# Shaping a minibinder against a cupin domain

The surface this binder covers belongs to a cupin domain-containing protein from Actinomycetota. It is a patch of strands and loops where aromatic side chains and a proline lie among charged residues, so a partner meets both nonpolar surface and polar groups. The binder is a helical miniprotein of 69 residues.

Target sequence: MPARNPAVLTDRERSADHSRGDPALERRRKQPTGKGPAEWFTGEVWIDPIIQGEPTAKLSIGAVHFSPGARTAWHSHEGGQTLYVTEGRGVVQSRGEDAVEIRPGDVTYTPDGEEHWHGATREHFMTHLSITEGPPHWGAHVANAQYQESHPR

Starting binder: YDEKVKKAAKAFLKFYKMKKEEDPGLTADQFLERNPEDWKIALRWFGKSTEEDKEEFKKVFKLLVKESE

Co-folded model of the target and the binder:
Amino acid sequence: MPARNPAVLTDRERSADHSRGDPALERRRKQPTGKGPAEWFTGEVWIDPIIQGEPTAKLSIGAVHFSPGARTAWHSHEGGQTLYVTEGRGVVQSRGEDAVEIRPGDVTYTPDGEEHWHGATREHFMTHLSITEGPPHWGAHVANAQYQESHPR
Amino acid sequence: YDEKVKKAAKAFLKFYKMKKEEDPGLTADQFLERNPEDWKIALRWFGKSTEEDKEEFKKVFKLLVKESE
Repeated sequence: MPARNPAVLTDRERSADHSRGDPALERRRKQPTGKGPAEWFTGEVWIDPIIQGEPTAKLSIGAVHFSPGARTAWHSHEGGQTLYVTEGRGVVQSRGEDAVEIRPGDVTYTPDGEEHWHGATREHFMTHLSITEGPPHWGAHVANAQYQESHPR
Repeated sequence: YDEKVKKAAKAFLKFYKMKKEEDPGLTADQFLERNPEDWKIALRWFGKSTEEDKEEFKKVFKLLVKESE
């Protein structure tokens, strides 16, 4: 049986200190910007990870940058998805609905299971925060003809 | 040239090429002048925003346009 030695602080004792889990303000430097994979995006898309949810947290946050004409495939999120537009002009469309233009300061929310797509307009770059809780379910890419027909006025 | 500035210029080049298909007479200088907010957005994606960065962006973009012609 292992003997206890109370005079020596072990890694377990430091890890068991409740202060190890207590929050302290943490400033994180910008994470590297990565290219959005063609499997899920059409056109040029770049992503700044901000908070990565799995495996440690439920909430994932990224800044997603779309070049003109770039967009996601159709998709949904099990916990829904919130978009917050910070720059440029974008488009969002839920299946079966008209497309909606989104501008800096706009917020969109698609509830759990609602299939949609989003991206930049043909005329502008766009950046939004993406805030999600559950995993995505990806569908088909949005073809150029469908994209152009959905472009808001 | 700075790699991040080059990435931004390449993104803007794709936009230029899309518009040049619709307007074959469109020049690089015209496109920069007509889309000032958008090329600055592209540059900021990669953390670049100084006046020196902007001048480098314009130089790199024009070079890329010339190479693609």

All structures and outcomes here come from evaluating computer models of the complex, and none is measured.

At the start, binder helix 1 lays F12 and F15 against the target's F125, while its K14, K19 and E22 form salt bridges with the target's E44, E123 and R122, respectively. Helix 3 brings D38, I41, A42 and W45 to that same F125, W45 and F46 to the target's W46, and R44 to the target's E87. Each mutant is made from, and compared with, the best design so far, called the reference.

## F to H at position 15

Judged against the reference, the mutant with F to H at position 15 has a looser predicted hold. The binder's F15 rests against the target's P68, E123 and F125, whereas histidine keeps only P68. The salt bridge from binder E22 to target R122 also disappears. A smaller, more polar ring probably fills this space less well.

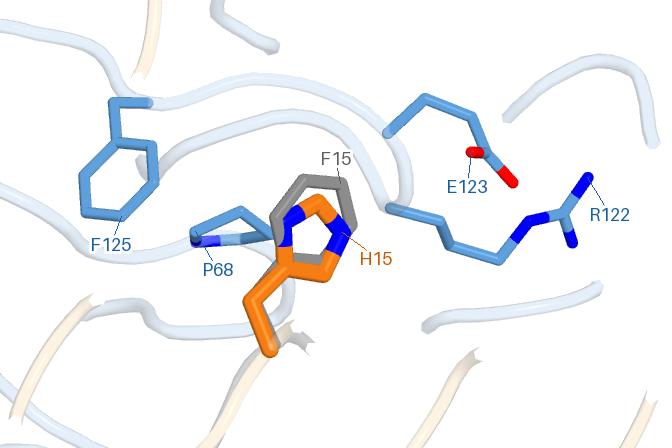
F to H at position 15, with the old side chain gray, the new one orange, and target residues P68, R122, E123 and F125 blue. Here and below, any dashes link polar atoms that lie close in one sampled model; a bond that most other predictions lack is treated as absent in the text.

## D to Y at position 38 and F to V at position 46

With D to Y at position 38 and F to V at position 46, the binder is predicted to bind far worse. In the reference, D38 hydrogen-bonds to the target's H124 and the backbone of its F125, and binder F46 leans on target W46. The mutant cannot be placed reliably on the target, and either change could be responsible.

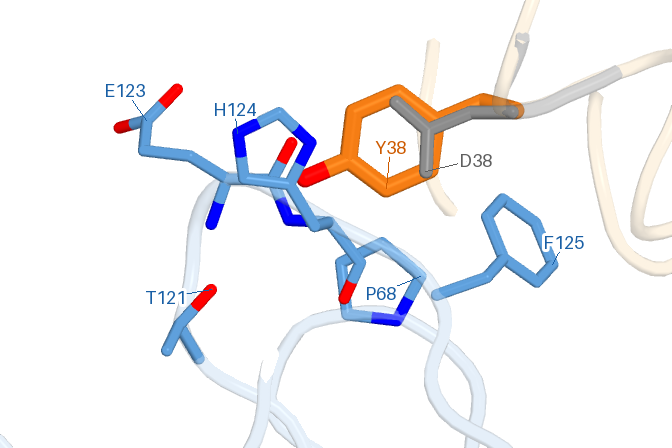
D to Y at position 38, with the mutant laid onto the reference's pose, near target residues P68, E123, H124 and F125.

## A to E at position 42

The binding prediction for A to E at position 42 is a large loss. The methyl group of binder A42 sits against the target's F125, and with glutamate there, no dependable complex emerges. The likely reason is that a long, charged side chain finds neither room nor a polar partner against that ring.

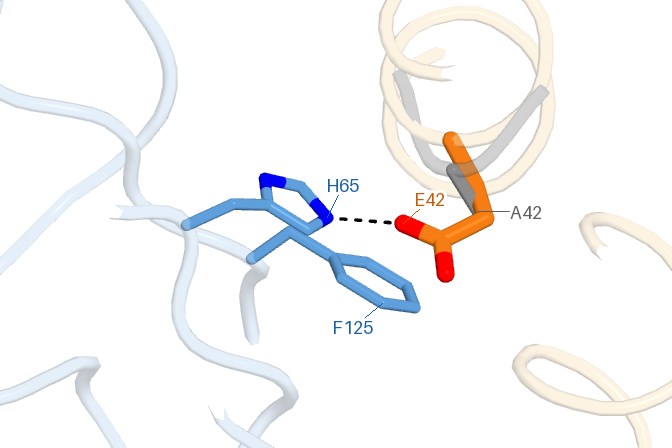
A to E at position 42, near target residues H65 and F125.

## F to M at position 12 and E to Y at position 22

Together, F to M at position 12 and E to Y at position 22 strongly disfavor modelled binding. These helix 1 changes remove a ring that touches the target's F125 and an acid that pairs with its R122. The mutant's placement is uncertain, and the cost of each change cannot be separated.

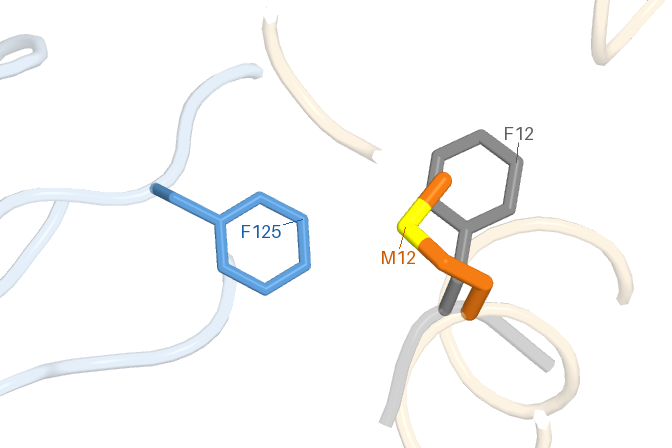
F to M at position 12, beside target residue F125.

## E to Q at position 22 and I to Y at position 41

After E to Q at position 22 and I to Y at position 41, predicted binding is greatly reduced. Glutamine lacks the charge that pairs with the target's R122, and tyrosine may be too bulky where binder I41 fits against target E87 and F125. Both explanations are tentative, since the model settles on no trustworthy arrangement.

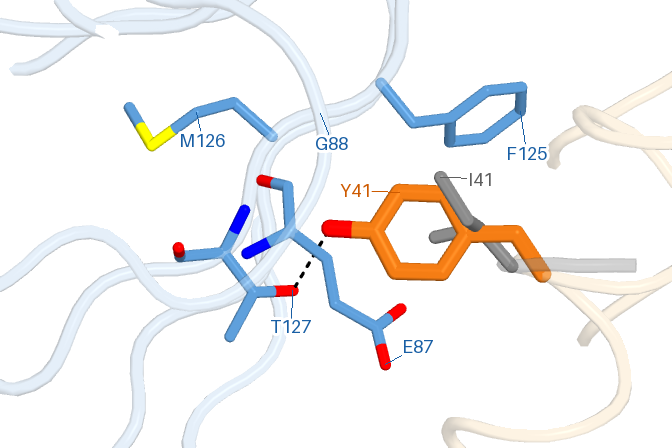
I to Y at position 41, near target residues E87, G88, F125 and T127.

## K to L at position 48

Compared with the reference, K to L at position 48 leaves the predicted hold about as firm. Neither side chain at this binder loop position keeps in touch with the target. A hydrogen bond from binder W45 to target H65 drops out at no evident cost. The starting design remains the reference.

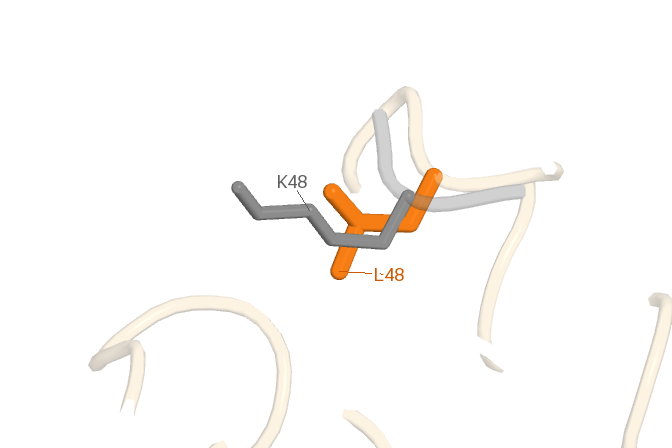
K to L at position 48, with no target residue close enough to be drawn.

## K to N at position 14

With K to N at position 14, the binder is expected to bind better. On helix 1, K14 forms a salt bridge with the target's E44 but also lies near the target's positive K35. Neutral asparagine hydrogen-bonds to E44 instead, so the gain plausibly comes from keeping a partner while shedding a repulsion. This mutant becomes the reference.

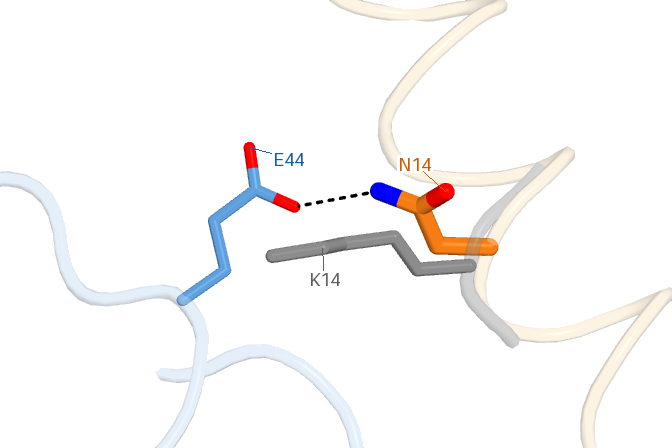
K to N at position 14, beside target residue E44.

## F to M at position 31 and N to Y at position 35

The computed result for F to M at position 31 with N to Y at position 35 is a gain in binding. Position 31, on helix 2, has no lasting target contact before or after. In the following loop, tyrosine makes a hydrogen bond to the target's E123 that asparagine does not, although binder E22 now lies near that same acid. Neither change can be credited alone, and both are carried forward.

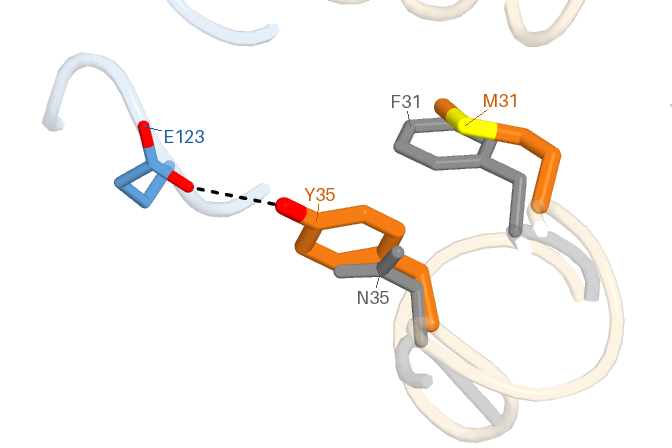
N to Y at position 35 and F to M at position 31, with target residue E123.

## I to K at position 41

Changing I to K at position 41 weighs heavily against predicted binding. Lysine still lies along the target's E87, without forming a salt bridge, and gives up isoleucine's contact with F125. Binder D38 also loses target H124, and binder Y35 its bond to target E123. New contacts from binder M18 to the target's P68, G69 and R122 do not compensate. A charge here seems to unsettle the surrounding interface.

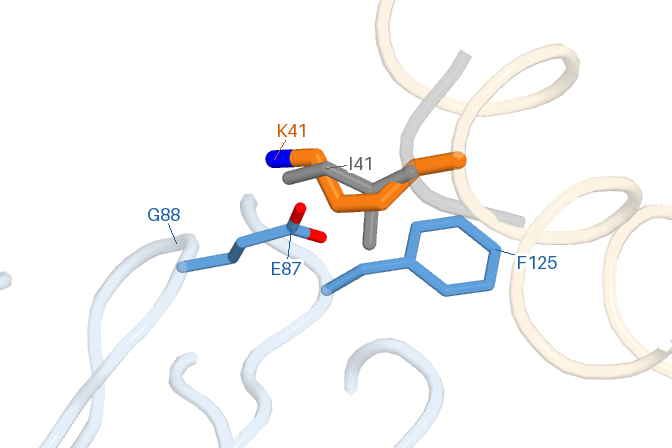
I to K at position 41, near target residues E87, G88 and F125.

## A to R at position 11

Binding after A to R at position 11 is predicted to fall. Alanine, on helix 1, only grazes the target's E44, S67 and F125. Arginine presses against the target's E44, W46 and F125 and forms a salt bridge with E44. These added contacts do not explain the loss, though crowding or partial burial of a charge might.

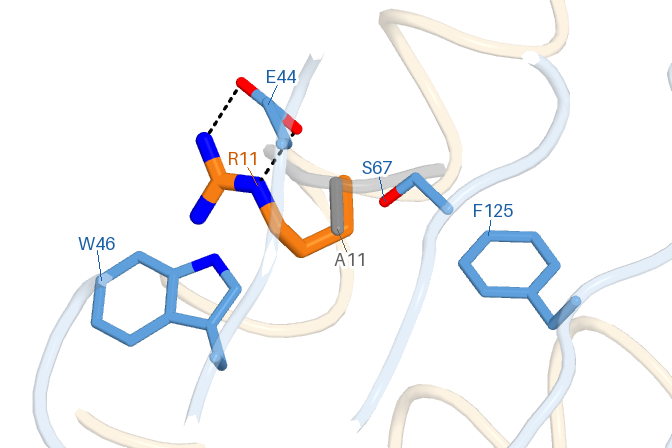
A to R at position 11, among target residues E44, W46, S67 and F125.

## F to L at position 12

Against the reference, F to L at position 12 makes the modelled hold neither clearly firmer nor looser. Leucine just brushes the target's F125, where phenylalanine makes fuller contact, and binder M18 now meets target P68. An aromatic ring appears dispensable here, but the reference keeps F12.

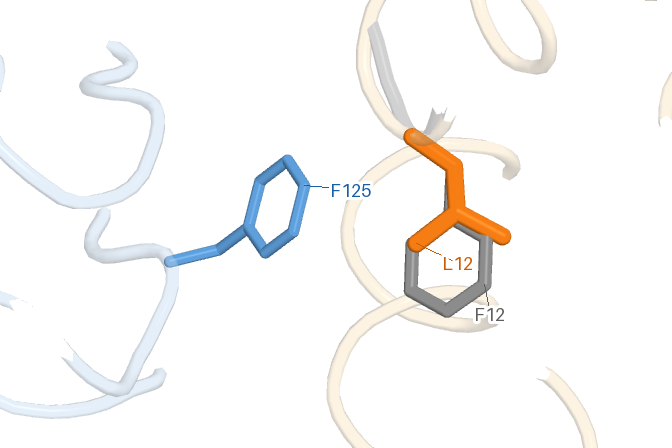
F to L at position 12, beside target residue F125.

## R to M at position 44

With R to M at position 44, the binder is predicted to bind worse. Binder R44 forms a salt bridge with the target's E87, which methionine scarcely reaches. Methionine is also long and flexible, so the missing positive charge is the likely cause.

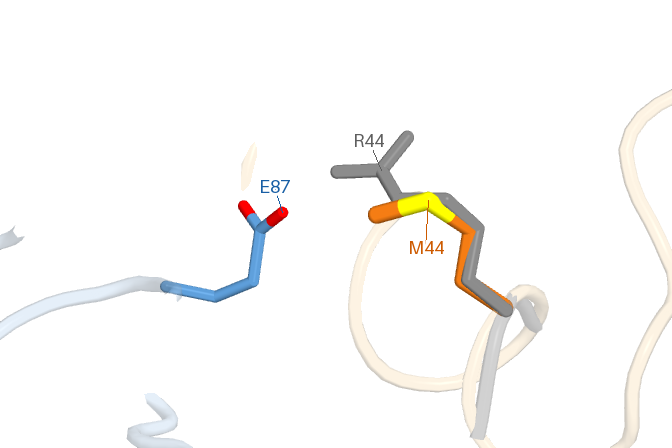
R to M at position 44, beside target residue E87.

## D to I at position 38 and W to Q at position 45

The prediction for D to I at position 38 with W to Q at position 45 is a large loss of binding. Isoleucine cannot make aspartate's hydrogen bonds to the target's H124 and F125. Glutamine replaces a ring that covers the target's W46, H65, F66, S67 and F125 and hydrogen-bonds to H65 and T127. No reliable pose results, and the pair does not reveal which change matters more.

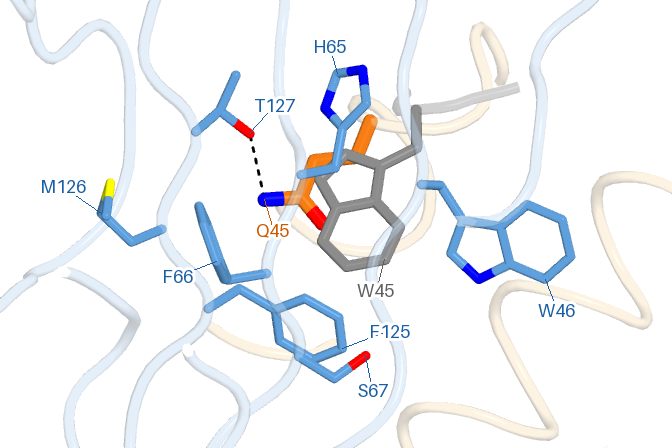
W to Q at position 45, near target residues W46, H65, F125 and T127.

## Y to F at position 35

Changing Y to F at position 35 has a roughly neutral influence on predicted binding. Without the hydroxyl, the hydrogen bond to the target's E123 gives way to a glancing contact. That bond is therefore unlikely to explain the earlier gain, which may owe more to the ring or to binder M31. The reference retains Y35.

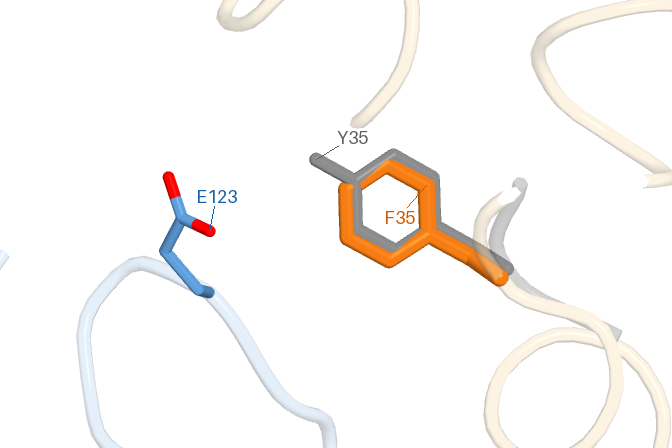
Y to F at position 35, beside target residue E123.

## W to Y at position 45 and F to Q at position 46

After W to Y at position 45 and F to Q at position 46, computed binding is much reduced. Both original side chains lie against the target's W46, and the mutant has no well-defined place on the target. Making this end of helix 3 more polar may spoil its nonpolar fit, though neither change is tested alone.

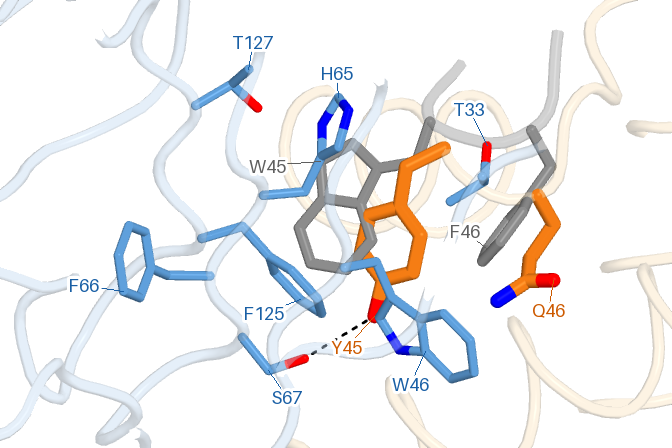
W to Y at position 45 and F to Q at position 46, near target residues T33, W46, H65 and F125.

## F to A at position 15

Relative to the reference, F to A at position 15 gives a far looser predicted hold. Alanine still touches the target's P68 and F125 but loses E123. Binder M18 gains contact with target P68, and binder K19 a hydrogen bond to the backbone of target E123, without making up the difference. Taken with the histidine mutant, this suggests a need for nonpolar bulk.

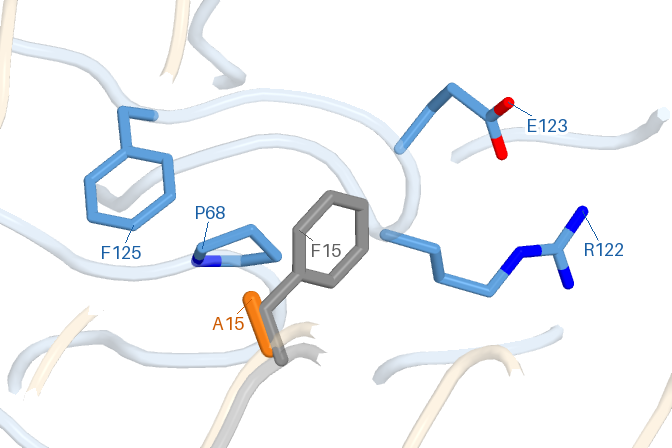
F to A at position 15, near target residues P68, R122, E123 and F125.

## K to W at position 19

With K to W at position 19, the binder is expected to bind worse. Tryptophan lies against the target's E123 but cannot replace lysine's salt bridge to it. Binder Y35 loses its hydrogen bond to that acid, while binder E22 is no longer unfavorably close to it. A positive charge appears to serve better here than a broad ring.

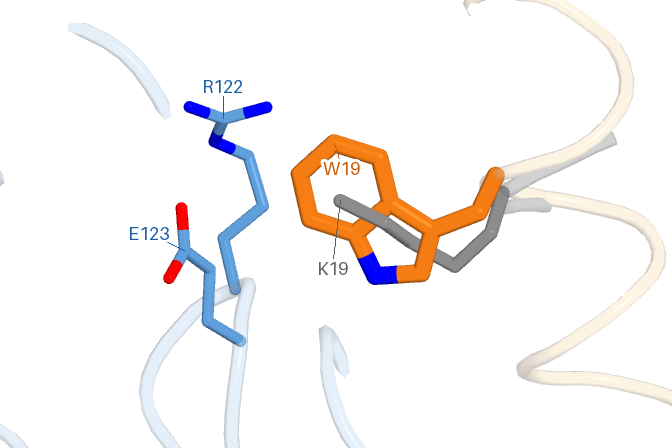
K to W at position 19, near target residues R122 and E123.

## W to I at position 45

The binding prediction for W to I at position 45 is a gain. Isoleucine keeps contact with the target's W46, H65 and F125, giving up F66, S67 and the hydrogen bonds to H65 and T127. Elsewhere, binder A11 settles against target W46 and binder E22 pairs with target R153, while binder F12 and F15 draw away from target F125. A compact nonpolar side chain may let the helices seat more comfortably. The change is kept.

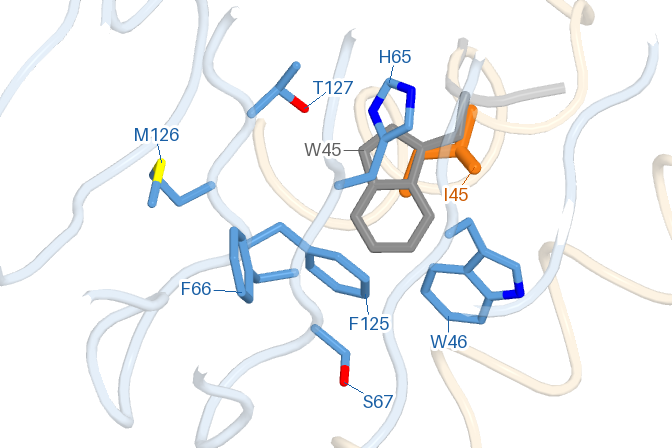
W to I at position 45, near target residues W46, H65, F125 and T127.

## What this target wants from a binder

The best design overall combines K to N at position 14, F to M at position 31, N to Y at position 35 and W to I at position 45. It is predicted to bind far better than the start, and its interface is modelled with confidence.

Final binder: YDEKVKKAAKAFLNFYKMKKEEDPGLTADQMLERYPEDWKIALRIFGKSTEEDKEEFKKVFKLLVKESE

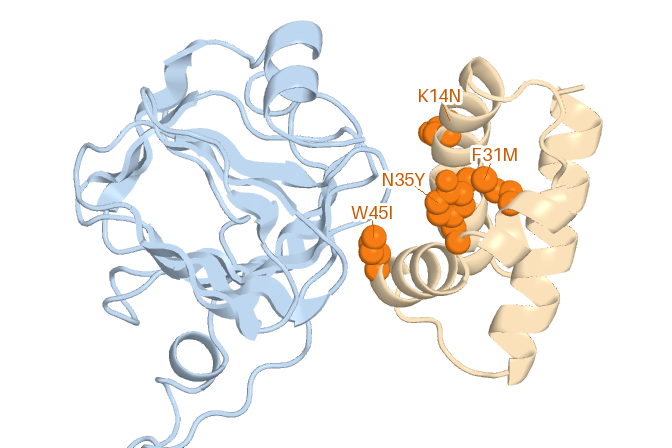
The final complex, with the target pale blue, the binder pale orange and the side chains that differ from the start as orange spheres.

The predictions favor a close nonpolar fit between helix 3 and the target's F125 and W46, supplied by binder I41, a small A42, I45 and F46. At position 45, isoleucine is preferred to tryptophan despite touching less of the target. On helix 1, position 15 does best with a large nonpolar ring against the target's P68, while position 12 tolerates leucine.

Around this center, the predictions favor positive side chains at binder positions 19 and 44, facing the target's E123 and E87, and a neutral hydrogen-bonding one at position 14, near the target's E44 and K35. They also favor methionine at position 31 combined with tyrosine or phenylalanine at position 35. Binder D38, which hydrogen-bonds to the target's H124 and F125, looks worth keeping, although the evidence for it, as for F46, comes from paired changes.

The changes to avoid, by these predictions, are glutamate at position 42, lysine at position 41, arginine at position 11, a smaller side chain at position 15, and more polar residues at positions 45 and 46 together.